# Fitting a nanobody to ribosomal protein uS17

The surface this nanobody covers on uS17, a protein of the bacterial small ribosomal subunit, takes in the last strand, the C-terminal tail that follows it and a neighboring loop.

Target sequence: MKREKVGRVVSDRMAKTIVVEVERRQRHPLYRKFVNKRSKFHAHDEANRAVIGDLVKIEETRPLSRKKHWKLVEILKQAEA

Starting nanobody: QVKLEESGGGSVQAGGSLRLSCAASGHTISDSIVGWFRQVPGKEREGVARIIAARRSTWYADSVRDRFTISQDNAKNTVYLQMNSLKLEDTAIYYCTLRDYSPTQRGLGGAVWGQGTQVTVSS

This is the structural model for those sequences.
Amino acid sequence: MKREKVGRVVSDRMAKTIVVEVERRQRHPLYRKFVNKRSKFHAHDEANRAVIGDLVKIEETRPLSRKKHWKLVEILKQAEA
Amino acid sequence: QVKLEESGGGSVQAGGSLRLSCAASGHTISDSIVGWFRQVPGKEREGVARIIAARRSTWYADSVRDRFTISQDNAKNTVYLQMNSLKLEDTAIYYCTLRDYSPTQRGLGGAVWGQGTQVTVSS
Repeated sequence: MKREKVGRVVSDRMAKTIVVEVERRQRHPLYRKFVNKRSKFHAHDEANRAVIGDLVKIEETRPLSRKKHWKLVEILKQAEA
Repeated sequence: QVKLEESGGGSVQAGGSLRLSCAASGHTISDSIVGWFRQVPGKEREGVARIIAARRSTWYADSVRDRFTISQDNAKNTVYLQMNSLKLEDTAIYYCTLRDYSPTQRGLGGAVWGQGTQVTVSS
């Protein structure tokens, strides 16, 4: 069972590790409206391929460290800035 | 002052090849992220290829994968885009970009863009 997520790289300062911010829409319990919720995930980037601003796909993997339970699968779009 | 000079554009028949060059002055490519973008008039700019020069790490858009190859020559401070098996849809203005890769110094403050070189593919 492997979950996938798509998000933007918000940090690439650590070797072989990126932080990916994923936005999802969920129903707000008080407002009865959909809201955007953002979560950050640490993902393994073995070849240091991704940089801040890239749109990437990450996949759930066995824990590689305390926080790193994801790995970089694909860079979907390169950052423009 | 950092400048990027693109060259190698032109007209070519479908199935042909071109090699674009991006020569940098005022900044060393070996510490840089160098990318190629293209734009068809009236459409959004599209990332084509990128190299993180220090790691020689490359990325390609799906539309050009296996047809285009990005490479670097540090001695000439130049990045190349070899474009093979060109198609009509590859017609665009191609731009080179350069950013600092160094996390401790942000000397450029953002990406530097070249003026662009036209690539036209005809049948």

Every structure and every verdict on binding here comes from a computed prediction, with nothing measured. Numbering is sequential along each chain and follows no antibody scheme.

At the start, the binder's framework makes backbone hydrogen bonds from W36 and A49 to target Q78, rests F37 against target Q78 and E80, and pairs R45 with that glutamate. CDR2 spans the strand and loop, while CDR3 reaches the tip of the tail.

## A54R + Q105R

Neither binder A54 in CDR2 nor Q105 in CDR3 has a steady target contact. Against the starting design, the variant is predicted to be far weaker. It has no reliable pose, so contacts cannot explain the loss.

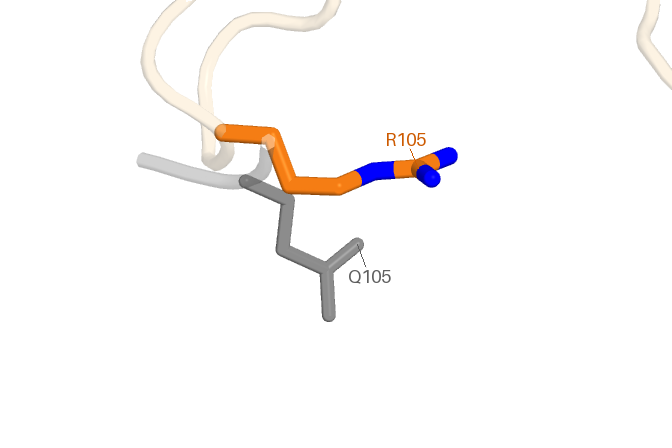
Binder Q105R, with the old side chain gray and the new one orange; target residues, blue in close-ups, are too distant to appear. Here and below, any dashes link polar atoms that lie close in one sampled model; the text counts only contacts that most of the models share.

## G35L + R50K

Binder G35 in CDR1 grazes target Q78. Binder R50 in CDR2 forms a salt bridge with target D54, hydrogen-bonds to the target's R49 backbone and leans on Q78. As a result of these substitutions, predicted affinity falls sharply, and no convincing pose remains. Lysine may keep the charge without reproducing arginine's hydrogen bonds, or leucine may crowd Q78.

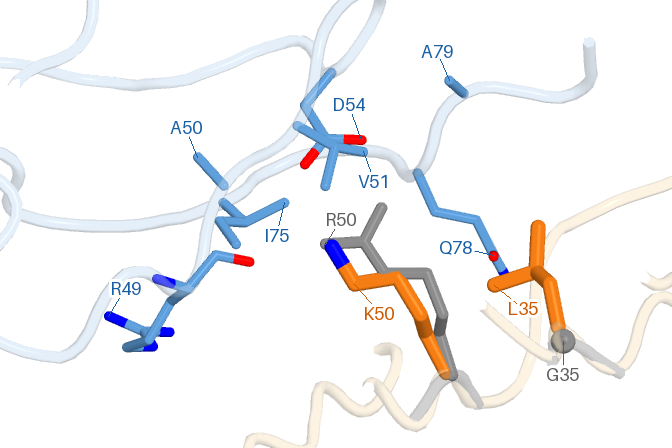
Binder R50K and G35L with target R49, D54 and Q78.

## R55Y + S57K

In CDR2, binder R55 lies against target N48, and S57 brushes target A47 through R49. The bottom line is poorer predicted binding. Tyrosine keeps the N48 contact while lysine only skims A47 and N48, differences too small to explain the decline clearly.

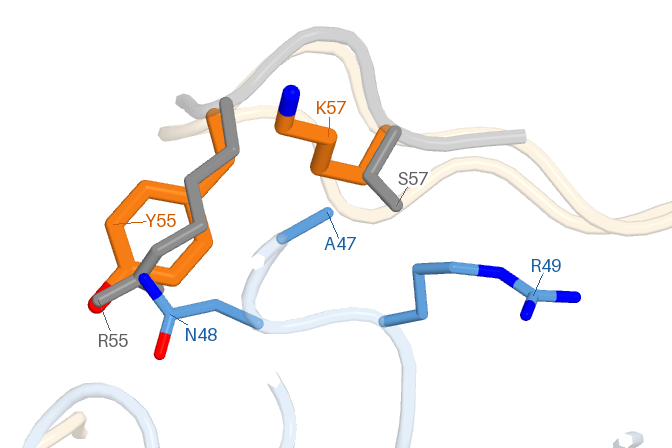
Binder R55Y and S57K with target A47, N48 and R49.

## S57T + Q105R

Binder S57 sits loosely by that same loop, and Q105 is free of the target. With these substitutions, predicted binding strengthens, and the variant becomes the best design so far. T57 now packs against target R49, while R105 finds no steady partner. Threonine's extra methyl group is the likelier cause, though it is not tested alone.

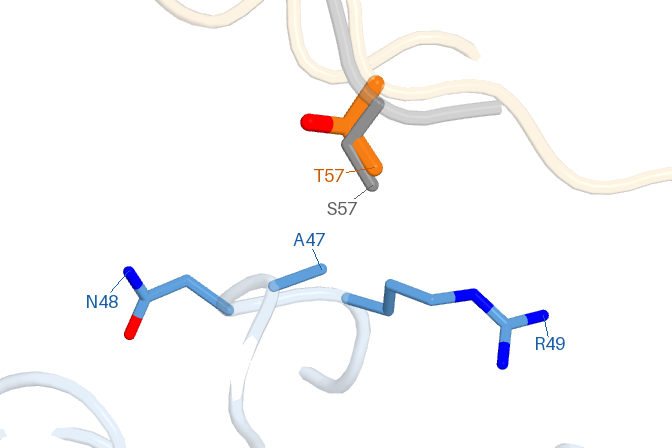
Binder S57T with target A47, N48 and R49.

## G35S + W59Y + T104M

Binder W59 in CDR2 covers target I75, K77 and Q78 and hydrogen-bonds to the I75 backbone. Binder G35 grazes Q78, and T104 in CDR3 has no partner. Against the best design so far, predicted binding is weaker. Tyrosine keeps the hydrogen bond but loses K77, and both framework bonds to Q78 disappear. The smaller ring or the added serine side chain may shift the tail.

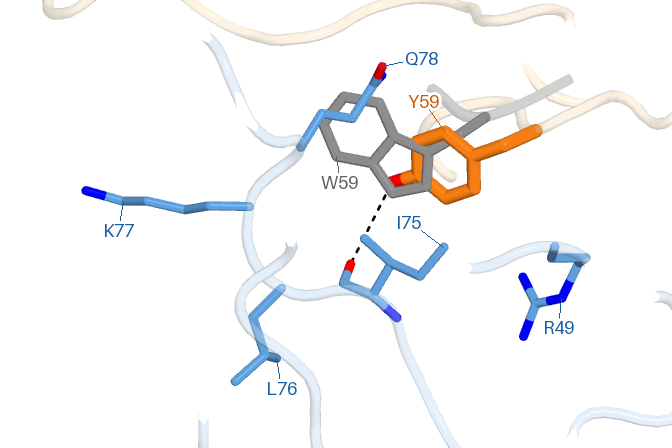
Binder W59Y with target I75, K77 and Q78.

## I33R + A54V

Binder I33 in CDR1 rests on target V51, while binder A54 is unengaged. As a result of the pair, predicted affinity decreases. R33 still meets V51 and adds a hydrogen bond to the target's A81 backbone, but binder R99 loses one to the target's I52 backbone. Two arginines may be competing for the same corner.

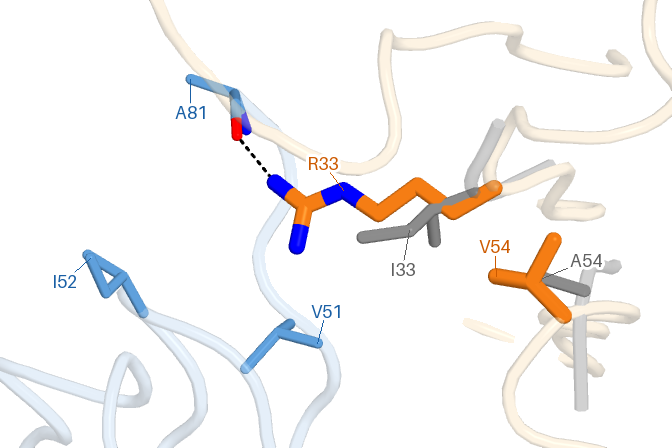
Binder I33R and A54V with target V51, I52 and A81.

## D31T + R55E

Binder D31 in CDR1 has no steady contact, and R55 lies on target N48. On balance, predicted binding is unaffected, and neither substitution is kept. Glutamate retains the packing and adds a hydrogen bond to N48, with no evident net benefit.

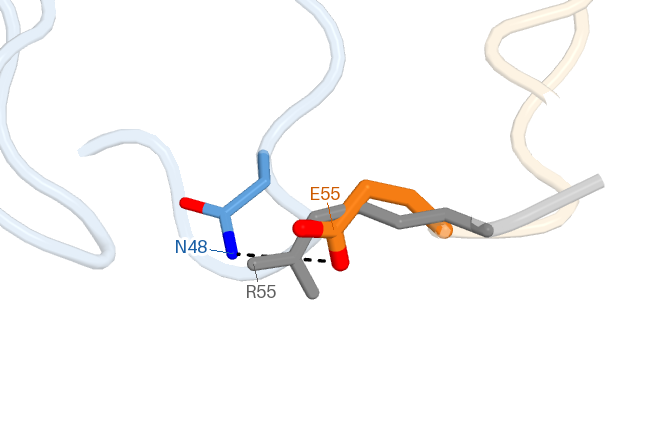
Binder R55E with target N48.

## R50P + W59F + R99V

Binder R50 holds target R49, D54 and Q78, W59 covers the strand, and R99 in CDR3 bonds to the backbone of target I52 and A81. When all three are replaced, binding is expected to weaken drastically. No dependable pose emerges, plausibly because none of the new side chains can donate a hydrogen bond.

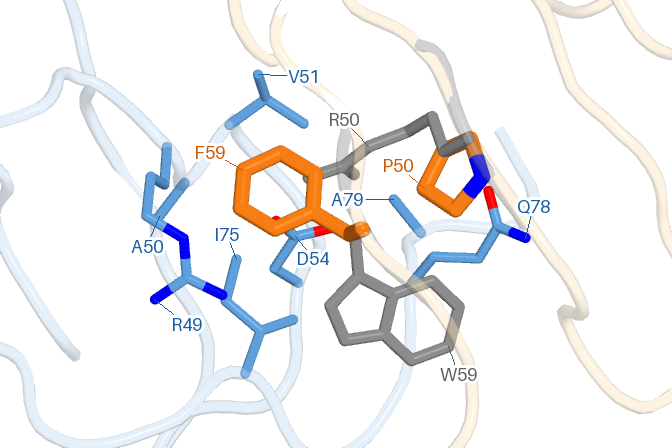
Binder R50P and W59F with target R49, D54, I75 and Q78.

## I33V + R99E

Binder I33 touches target V51, beside the backbone that R99 holds. Compared with the best design so far, the variant is predicted to be much weaker and has no settled pose. Glutamate cannot donate to backbone carbonyls and may be repelled by the acidic tail, though the shorter valine could also contribute.

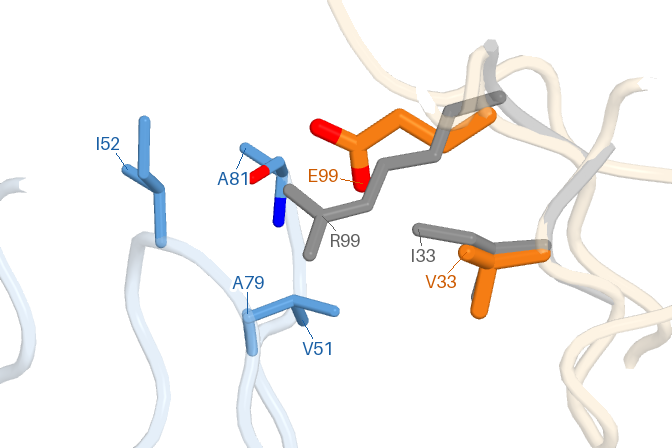
Binder R99E and I33V with target V51, I52 and A81.

## D31T + A54R + G107S

Binder D31, A54 and G107, one in each CDR, all lack steady contacts. With these substitutions, predicted affinity drops steeply, leaving no trustworthy pose to inspect. Suspicion falls on A54R, now shared by two large losses, although the contacts offer no mechanism.

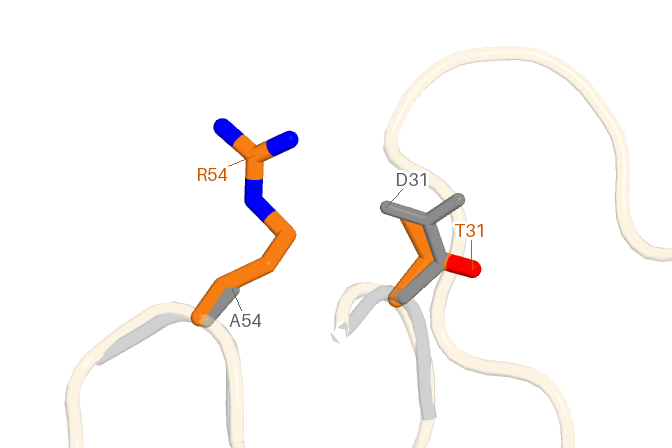
Binder A54R and D31T, with no target residue near enough to draw.

## G35T + R50F

Binder G35 and R50 both border target Q78, and R50 pairs with target D54. The verdict is far poorer predicted binding, without a credible pose. Phenylalanine cannot make the salt bridge, and threonine may not fit where glycine does.

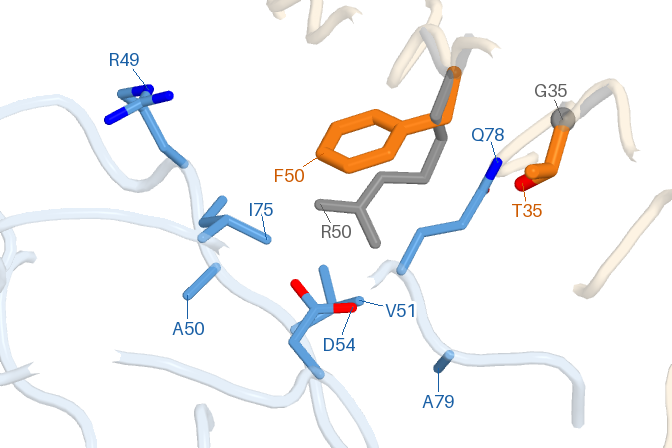
Binder R50F and G35T with target R49, D54 and Q78.

## G35H + I52Y + R99Y

Binder G35 is next to target Q78, binder I52 rests on target V51, and R99 links the target's loop and tail. When rings replace all three, binding is expected to weaken greatly. The binder cannot be placed reliably, and either crowding or the loss of arginine's hydrogen bonds could be responsible.

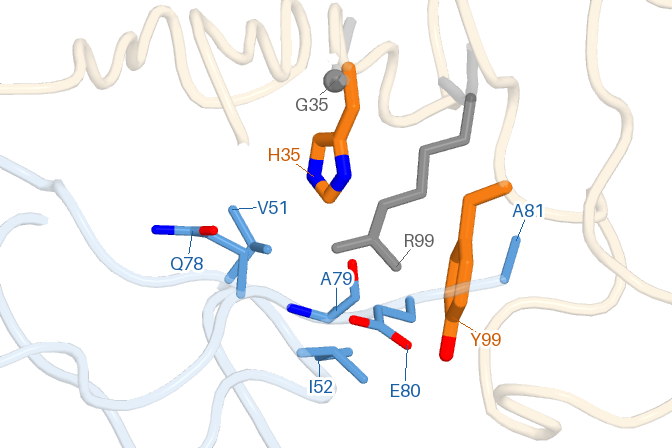
Binder R99Y and G35H with target I52, Q78 and A81.

## R55H + R99E + R105Y

Binder R55 contacts target N48, R99 holds target I52 and A81, and R105 has no steady partner. Relative to the best design so far, predicted binding is weaker, and the pose changes. H55 bonds to target E21, Y105 meets target R25, and E99 forms salt bridges with target R8 and K77 while sitting near the like-charged E80. These contacts apparently do not make up for the original arrangement.

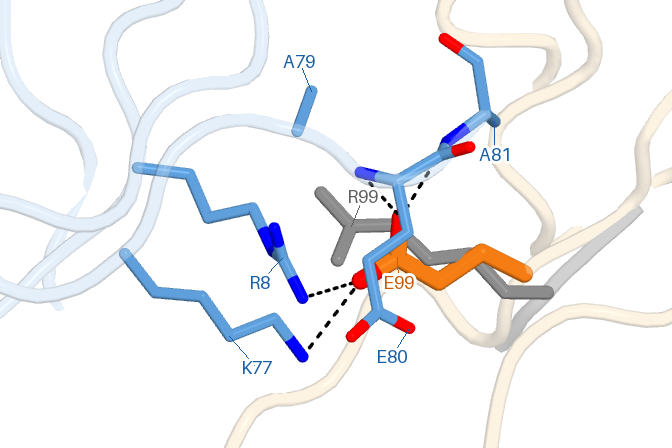
Binder R99E with target R8, K77, E80 and A81.

## R50Y + T57S

Binder R50 pairs with target D54, and both it and T57 touch target R49. As a result of these substitutions, predicted affinity plunges, with no clear pose. The starting design docks with serine at 57, so losing the arginine is the probable cause.

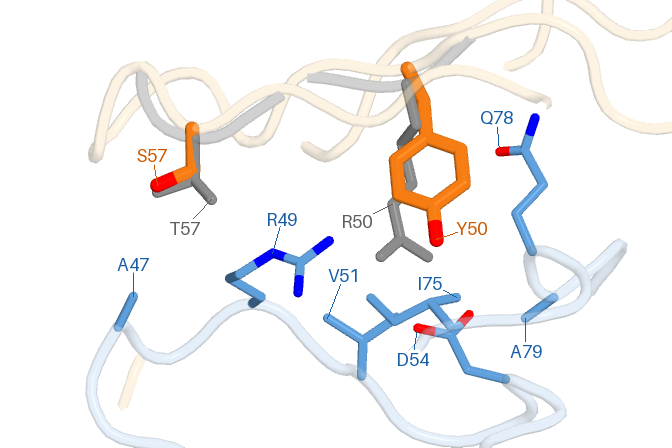
Binder R50Y and T57S with target A47, R49, D54 and Q78.

## S30R + R55E

Binder S30 in CDR1 makes no steady contact, and R55 lies against target N48. The upshot is improved predicted binding, and both substitutions are carried forward. E55 hydrogen-bonds to N48, T57 gains target A47 and the N48 backbone, and binder R105 forms a salt bridge with target D12. Since R30 has no partner and R55E was neutral alongside D31T, neither substitution earns sole credit.

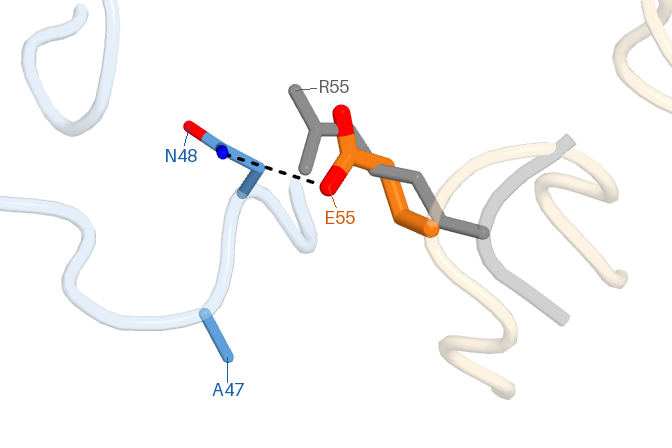
Binder R55E with target A47 and N48.

## D31T + D100P + G107S

Binder D31 and the CDR3 residues D100 and G107 have no steady hold on the target. With these substitutions, predicted binding strengthens, giving a new best design so far. S107 hydrogen-bonds to target D12, and binder R106 gains bonds to the backbone of target D12 and N48. Meanwhile, binder I52 loses its packing and T57 its hydrogen bond. Proline may shape CDR3 so that serine and arginine reach the target, but the effects are not separated. This result also reinforces the suspicion of A54R, which accompanied D31T and G107S earlier.

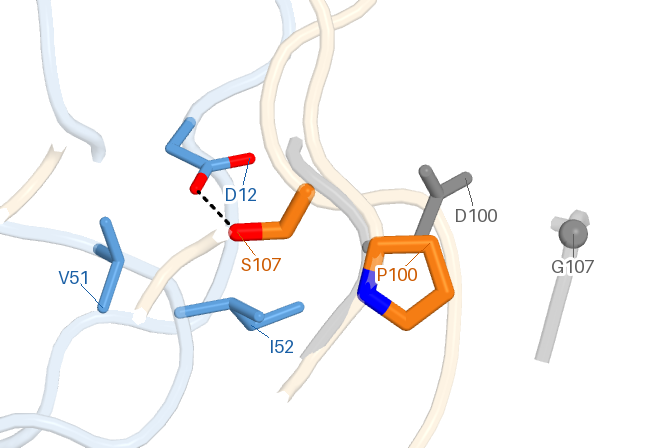
Binder G107S and D100P with target D12, V51 and I52.

## T58V + A111I

Binder T58 in CDR2 skims target R49, and A111 in CDR3 rests on target A81. Against the best design so far, predicted binding is equivalent, and neither substitution is kept. Isoleucine extends to target E80, but binder R99 loses its packing on A81, perhaps an even trade.

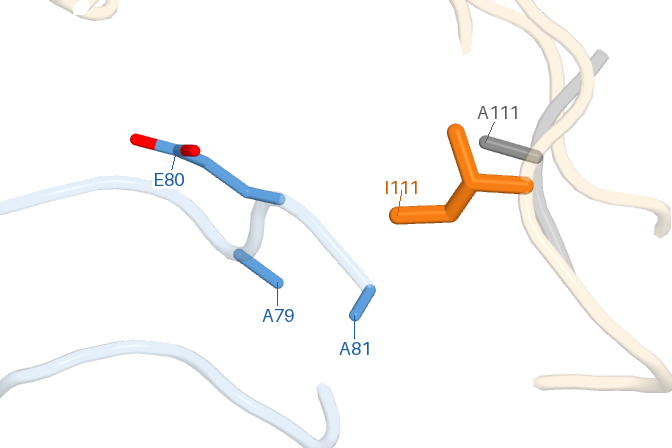
Binder A111I with target A79, E80 and A81.

## R30S + R56G

Neither binder R30 nor R56 in CDR2 has a steady contact. With both replaced, predicted affinity holds, and the variant is not adopted. The new residues are equally unengaged, suggesting that R30 is dispensable in this background.

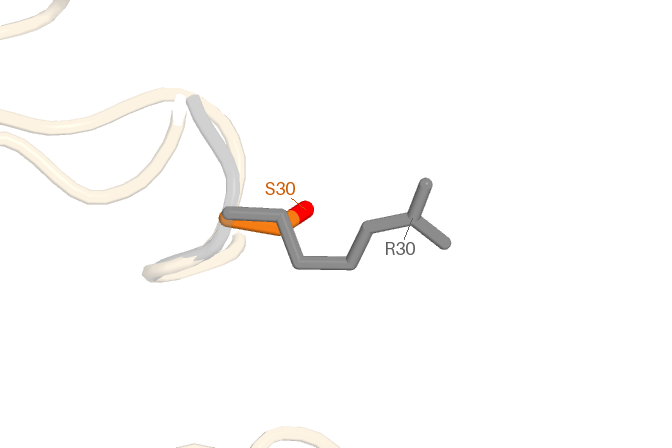
Binder R30S, with no target residue near enough to draw.

## What this surface wants

The overall best design carries S30R + D31T + R55E + S57T + D100P + Q105R + G107S. It is predicted to bind far better than the start, with a confidently modelled interface.

Its sequence: QVKLEESGGGSVQAGGSLRLSCAASGHTIRTSIVGWFRQVPGKEREGVARIIAAERTTWYADSVRDRFTISQDNAKNTVYLQMNSLKLEDTAIYYCTLRPYSPTRRSLGGAVWGQGTQVTVSS

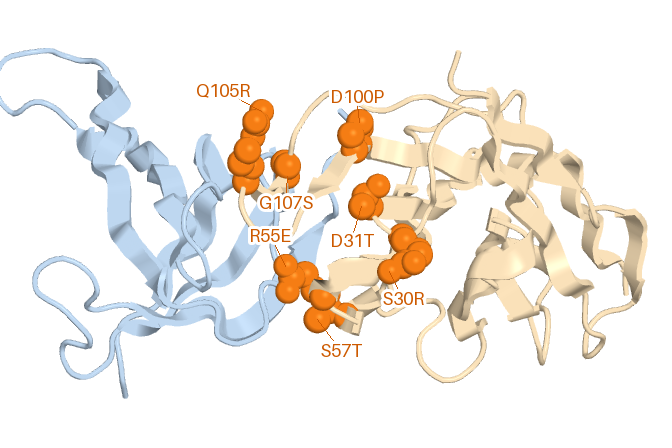
The whole final complex, with the target pale blue, the binder pale orange and the substituted side chains as orange spheres.

The predictions favor a binder that holds the target's tail through its framework and offers hydrogen-bond donors to exposed backbone. At the core, that means arginine at binder 50 for target D54 and R49, tryptophan at 59 along the strand, isoleucine at 33 on target V51, and arginine at 99 between loop and tail. At the rim, they favor threonine at 57 against target A47 and R49, glutamate at 55 beside target N48, and a CDR3 with P100 that presents R106 and S107 to target D12.

They disfavor replacing binder R50 or R99, adding a side chain at G35 next to target Q78, and putting arginine at binder 33 or 54. Each of these changes came with other substitutions, so the warnings are firmest where the loss recurs.